Side-chain swaps in a minibinder against a glyoxalase family protein

A methionine in a loop near the target's N-terminus stood out in this site, lying against both a strand and a helix of the starting 68-residue minibinder. The target was a glyoxalase/bleomycin resistance/extradiol dioxygenase family protein from Alphaproteobacteria. All structures, and all verdicts on whether a swap helped, hurt or left binding alone, came from computation rather than measurement.

Target sequence: MRWEREMLDHVSIGITDREKSKNFYDAVLSTIGFKMVADYGETIAYGPSREDPFLWLIEHKDIGHARGFHCAFRAPDRNSIHAFHAAALTSGGKDNGGPGKRDYEENYYAAFVLDPDGNRIEAVCFNPE

Starting binder sequence: RFVRVSARYGNVRLVFRLPDDESAPEKAEAAQRAMREMAERGDFDVRARRPGERPSGFMARFREILER

Modelled complex:
């Protein structure tokens, strides 16, 4: 079912250093099947395919604050979530919750990291194992 | 037919696809209110679309607000 496709089209997040963010997101999102699909200089986008740019990163000198926000990406399996977390720690990000089960709902398995600007990013799957 | 509308909070902008009918302006304003309300509660997550993707808690509450 693709009901969220009928509502949420894409997300834009502010960043302060496109090269630093590109290094981070290239490394981190590739572990879960996402890649850069558009590059307009100060604006770059990531998605599962060129026809589906979901995360847009827009470079600004000063970015605002979105208290409580995080962007979650559906990962294919638990191993990819471990890779996601490890990649972030070596690509200029920070730990924000290691790979593991969560009590939020059935089979919720996730990892959380901060990108170079402090934006909170999650990888999640609902596989029973 | 669909129309794209956006809602912003801080450095984040969400863009939604809504049916292009007379309710679209009201839903756009509701989206802005829902985004602000949920961000202030500290539970403000969105998920990338993928085949078979399960709705997030945010999207479930957001849809509820739109369908009131």
């Amino acid at each position: 079912m693709r009901w969220e496709r009928e509502m949420l089209d894409h997300v834009s997040i502010g960043i302060t250093d496109r090269e630093k963010s590109k290094n981070f997101y290239d490394a981190v999102l590739s572990t879960i099947g996402f890649k850069m699909v558009a590059d307009y200089g100060e604006t770059i986008a990531y998605g599962p395919s060129r026809e589906d740019p979901f995360l847009w990163l827009i470079e600004h000198k000063d970015i605002g604050h979105a208290r409580g926000f995080h962007c979650a990406f559906r990962a294919p399996d638990r191993n990819s979530i471990h890779a996601f977390h490890a990649a972030a720690l070596t690509s200029g990000g920070k730990d924000n919750g290691g790979p593991g089960k969560r009590d939020y709902e059935e089979n919720y398995y996730a990892a959380f990291v901060l990108d170079p600007d402090g934006n909170r990013i999650e990888a999640v799957c609902f596989n029973p194992e | 037919r669909f129309v794209r509308v956006s809602a912003r909070y801080g450095n984040v902008r969400l863009v939604f696809r809504l049916p292009d009918d007379e309710s679209a302006p009201e839903k756009a304003e509701a989206a802005q209110r829902a985004m602000r309300e949920m961000a202030e509660r500290g539970d403000f997550d969105v998920r990338a679309r993928r085949p078979g993707e399960r709705p997030s808690g945010f999207m479930a509450r957001f849809r509820e607000i739109l369908e009131r």

Initially, the binder's second strand paired with the target backbone from M7 to G14, its third strand paired with target G68, H70 and A72, and its second helix covered target M7. Each round altered the current lead, at first the starting design, and was compared with it. Swapped positions always belong to the binder.

Round 1 swapped R to L at position 4, N to E at 11, R to V at 49 and M to S at 59, and ranked worse. No reliable pose emerged. Binder R4 and R49 had formed salt bridges with target D9 and D52, N11 had hydrogen-bonded to target G14 and N119, and M59 had rested on target M7. Losing charge pairing or hydrophobic cover could each have contributed.

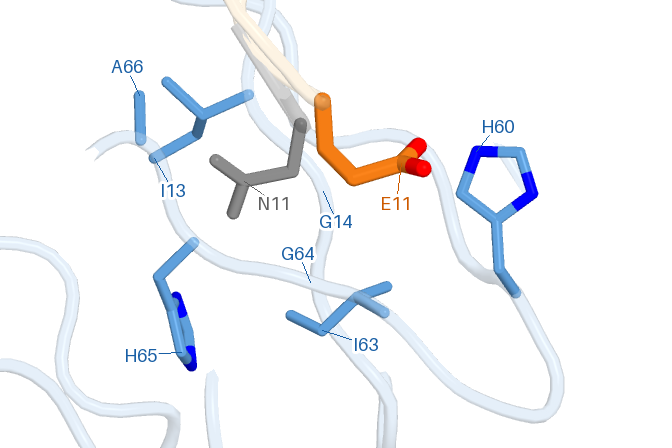
N to E at position 11 near target G14 and G64, with the old side chain gray, the new one orange and target residues blue. Each close-up shows one of several predicted models, with close polar atoms joined by dashes; the text follows the consensus of the predictions, so the two can differ.

Round 2, D to A at position 45 and A to P at 48, left the ranking about level. Binder A45 still lay against target H70. Proline, which has no amide hydrogen, kept the contact with target F54 but lost that with F73 and the backbone hydrogen bond to A72. These losses seemed tolerable, and the lead was unchanged.

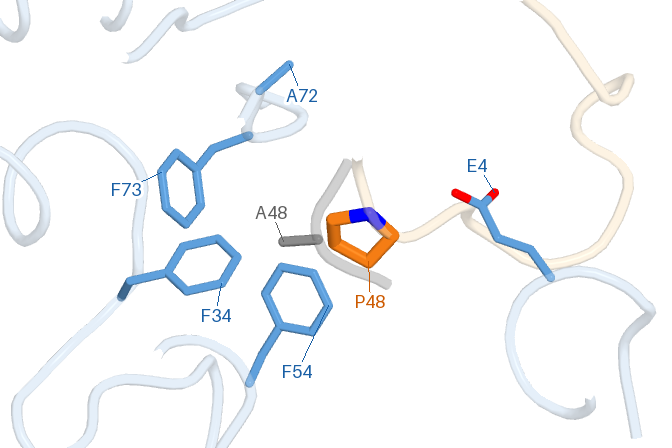
A to P at position 48 beside target F54, A72 and F73.

In round 3, R to E at position 13 and R to V at 49 made little difference to predicted binding. Position 13 bonded to target S12 through its backbone, which may explain why it accepted a charge reversal. Binder V49 gave up the salt bridge to target D52 and only grazed E4 and R74. Neither swap was retained.

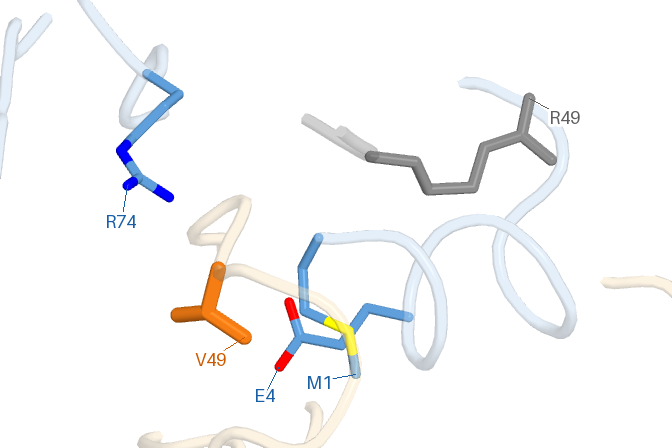
R to V at position 49 near target E4 and R74, with the old binder overlaid on the new pose.

Round 4 combined F to L at position 16, A to P at 39, F to N at 44 and R to N at 47, giving a poorer predicted binder. Its placement was uncertain. Binder F16 had covered target M7 and L8, F44 had met target F69, and R47 had leaned on target A72. Asparagine is a poor substitute in such nonpolar contacts, and proline may have disturbed the first helix.

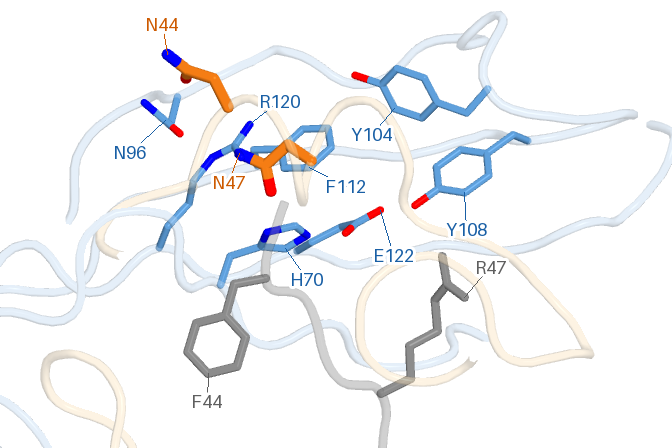
R to N at position 47 and F to N at 44 near target H70 and E122, overlaid on the earlier pose.

With L to V at position 18 and R to V at 49, round 5 ranked better and became the current lead. Position 18, on the second strand, had no lasting target contact before or after. Binder V49 lost the bridge to target D52 and merely brushed R74, while binder V12 gained contact with target I13. Valine suits strands, but the contacts did not clearly explain the gain, and neither swap was tested alone.

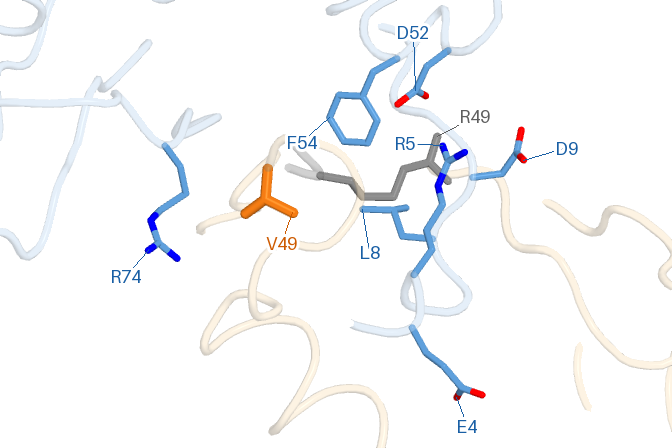
R to V at position 49 near target D52 and R74.

Round 6 introduced F to Q at position 16 and L to P at 66, and was predicted to bind far worse. The binder could not be placed with confidence. Both original residues had covered target M7, so a polar glutamine and a helix-breaking proline plausibly undermined the same hydrophobic patch.

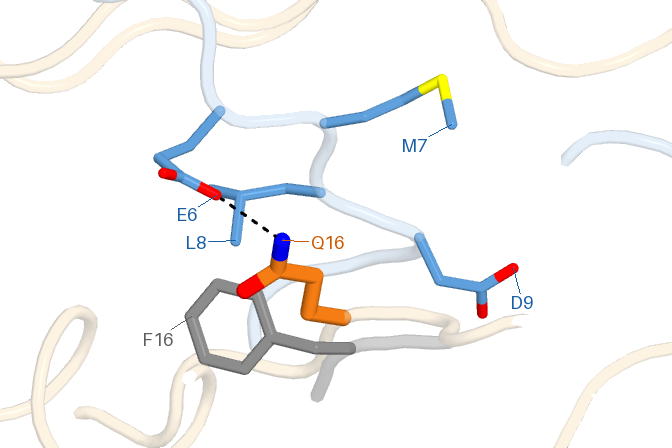
F to Q at position 16 beside target M7 and L8.

The round 7 variant, F to Y at position 16 and S to R at 56, ranked worse. Tyrosine kept the contacts with target M7 and L8, and binder R56 added a salt bridge to target E105 where serine had made no steady contact. The contacts did not account for the decline, although a hydroxyl may be unwelcome in this nonpolar spot.

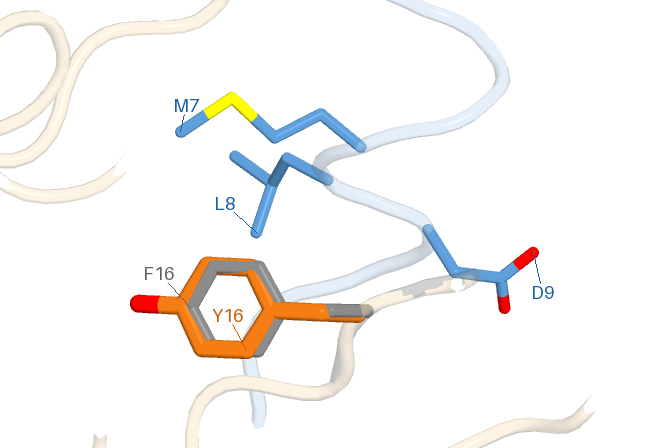
F to Y at position 16 beside target M7 and L8.

Round 8 swapped Y to W at position 9, F to Y at 44, D to E at 45 and L to P at 66, yielding a poorer predicted binder. No dependable pose was found. Larger rings might have crowded target A66 and F69, glutamate preserved a negative charge near target E122, and proline again replaced a helical contact with target M7.

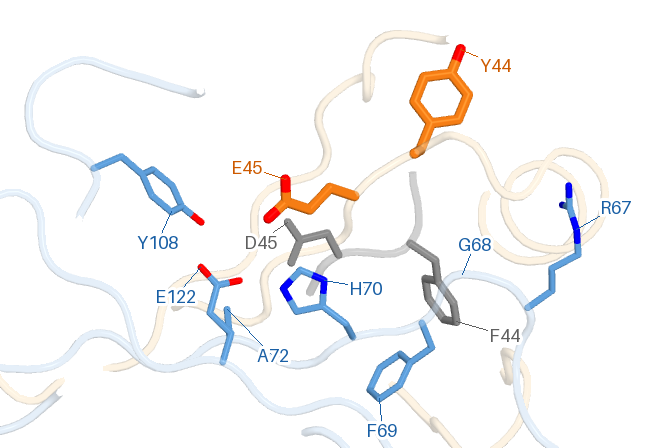
F to Y at position 44 and D to E at 45 near target F69, H70 and E122, overlaid on the earlier pose.

In round 9, R to N at position 17 and P to R at 55 were predicted to weaken binding. Binder N17 kept the backbone bond to target M7, but offered target D9 a neutral hydrogen bond in place of a salt bridge. Position 55 had no steady contact either way, making the lost charge pair the likelier cause.

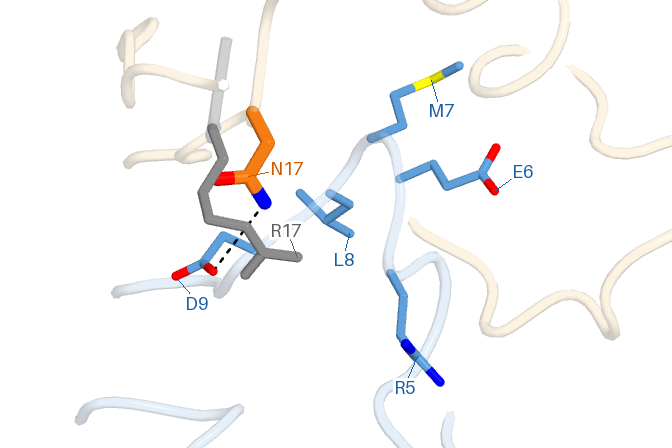
R to N at position 17 beside target M7 and D9.

Round 10 brought V to N at position 15, F to M at 16, R to F at 54 and S to D at 56, and ranked far worse. The pose was unresolved. Binder loop positions 54 and 56 had lacked steady contacts, whereas V15 had paired with target D9 and H10, and F16 had covered target M7 and L8. Asparagine favors strands less than valine does, so the pairing may have suffered.

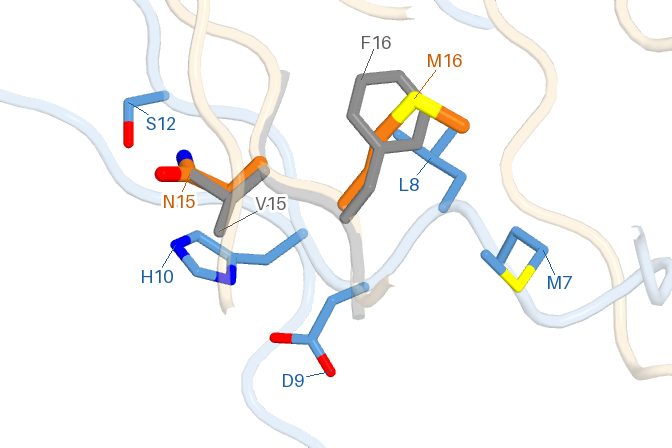
V to N at position 15 and F to M at 16 along target M7 to H10.

Y to F at position 9, V to I at 15, R to Y at 17 and E to S at 53 made round 11 a far poorer predicted binder. It had no trustworthy pose. The first two swaps were conservative, and binder E53 had hardly reached the target. Tyrosine's inability to replace the salt bridge to target D9 was one plausible cause.

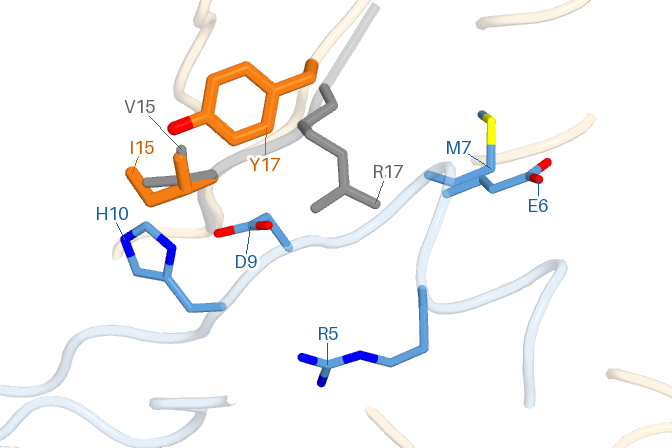
V to I at position 15 and R to Y at 17 near target D9 and H10.

Round 12, V to T at both positions 15 and 46, ranked about the same and was not kept. Threonine shares valine's branched shape, and binder T15 preserved the strand pairing while adding a hydrogen bond to target H10. Binder T46 lost its backbone bonds to target H70 and A72 and its contact with F69. Binder Y9 and M35 now reached that ring, perhaps compensating.

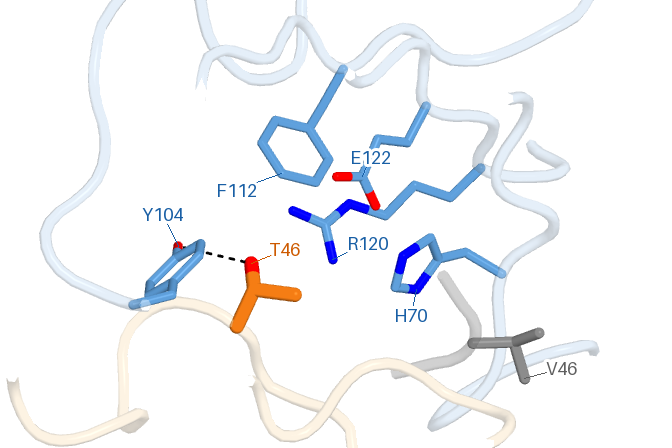
V to T at position 46 near target H70 and R120, with the old binder overlaid on the new pose.

Round 13 changed V to S at position 12 and R to G at 17, and was predicted to bind worse. No convincing complex resulted. Binder V12 had nestled among target I13, A66 and F69, a nonpolar group ill suited to serine. Glycine removed the charge facing target D9 and may have loosened the strand.

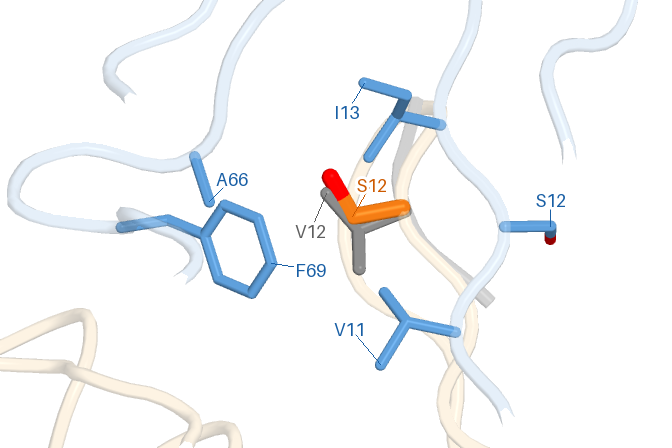
V to S at position 12 among target I13, A66 and F69.

For round 14, R to K at position 13, F to S at 16, R to N at 50 and E to W at 53 gave a far worse ranking. The binding mode was unclear. Binder R13 had bonded through its backbone, and R50 and E53 were peripheral, so suspicion fell on serine, too small and polar to cover target M7 and L8.

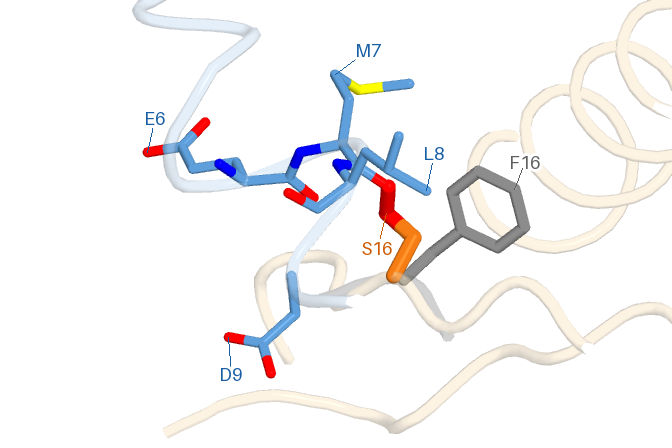
F to S at position 16 beside target M7 and L8.

Round 15 paired V to P at position 12 and F to Y at 16 with R to S at 17 and V to L at 49, and was predicted to bind far worse. No pose was credible. Proline could have distorted the strand beside target I13 and F69, while serine removed the salt bridge to target D9.

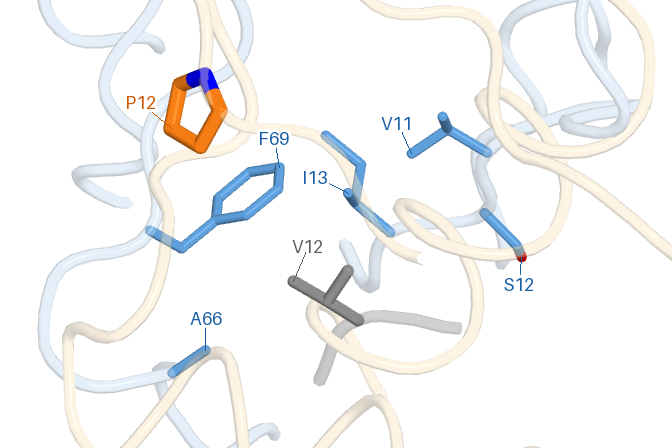
V to P at position 12 near target I13 and F69, overlaid on the earlier pose.

Round 16 swapped F to L at position 44, D to A at 45, R to L at 50 and P to K at 51, and ranked far better, becoming the current lead. The pose shifted. Binder L44 kept the contact with target F69 and the backbone bond to H70, left A66, and bonded to the G68 backbone. Binder A45 only skimmed target H70 but removed a negative charge near E122. In the loop, previously almost free of contacts, binder L50 settled against target W3, and K51 formed a backbone hydrogen bond with target E4, which proline's ring may have hindered. No single swap could be credited, and A45 had brought no gain in the round 2 pair.

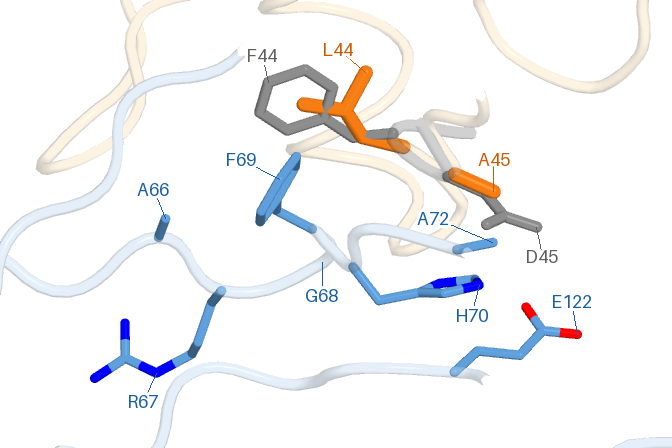
F to L at position 44 and D to A at 45 near target F69, H70 and E122.

In round 17, N to Y at position 11, V to F at 12, R to W at 17 and M to L at 59 produced a far poorer predicted binder. Its position was indeterminate. Binder N11 had hydrogen-bonded to target G14, G64 and N119, V12 had fitted against target A66 and F69, R17 had paired with target D9, and M59 had covered target M7 and L8. Bulky rings may have crowded the strand while displacing its polar contacts.

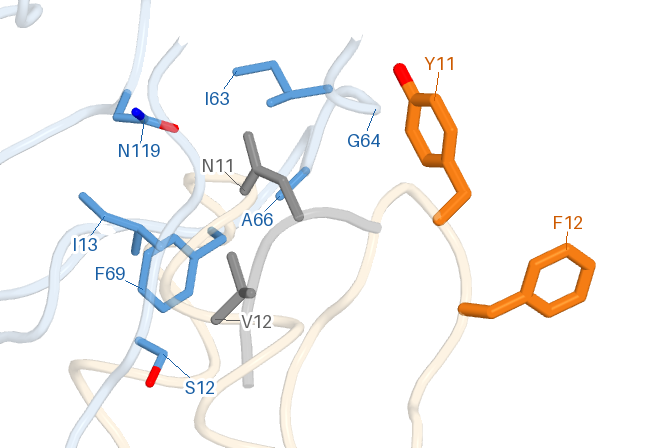
N to Y at position 11 and V to F at 12 near target G64, F69 and N119, overlaid on the earlier pose.

The best design was that of round 16, which also carried the round 5 swaps. It ranked far better than the start and had a confidently predicted interface.

Final binder sequence: RFVRVSARYGNVRLVFRVPDDESAPEKAEAAQRAMREMAERGDLAVRAVLKGERPSGFMARFREILER

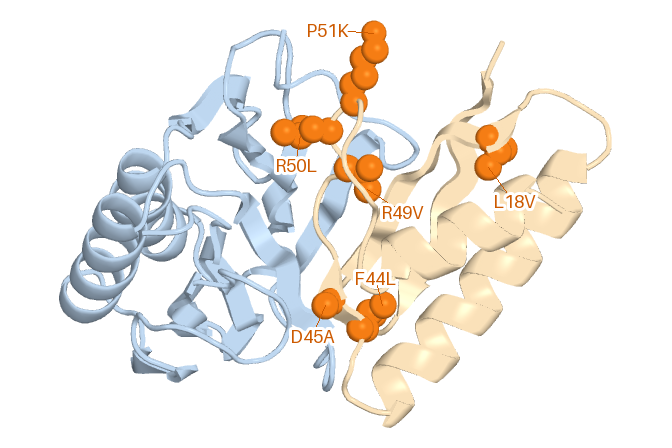
The final complex, with the target pale blue, the binder pale orange and side chains that differ from the start as orange spheres.

Overall, the predictions favored backbone pairing along target M7 to G14 and G68 to A72, supported by nonpolar side chains: binder F16, M59, F62 and L66 over target M7 and L8, and compact V12, L44 and V46 around target F69. They also favored arginine at binder positions 4 and 17 facing target D9, and asparagine at 11 by target N119. The top-ranked design added an uncharged residue at 45 and a loop, V49 to K51, that followed the target's N-terminal segment with leucine against target W3. Glutamate at binder position 13 and threonine at 15 and 46 appeared tolerable. The predictions argued against replacing binder V12, F16 or R17, and against proline in the pairing strand or second helix, though every such swap was tested alongside others.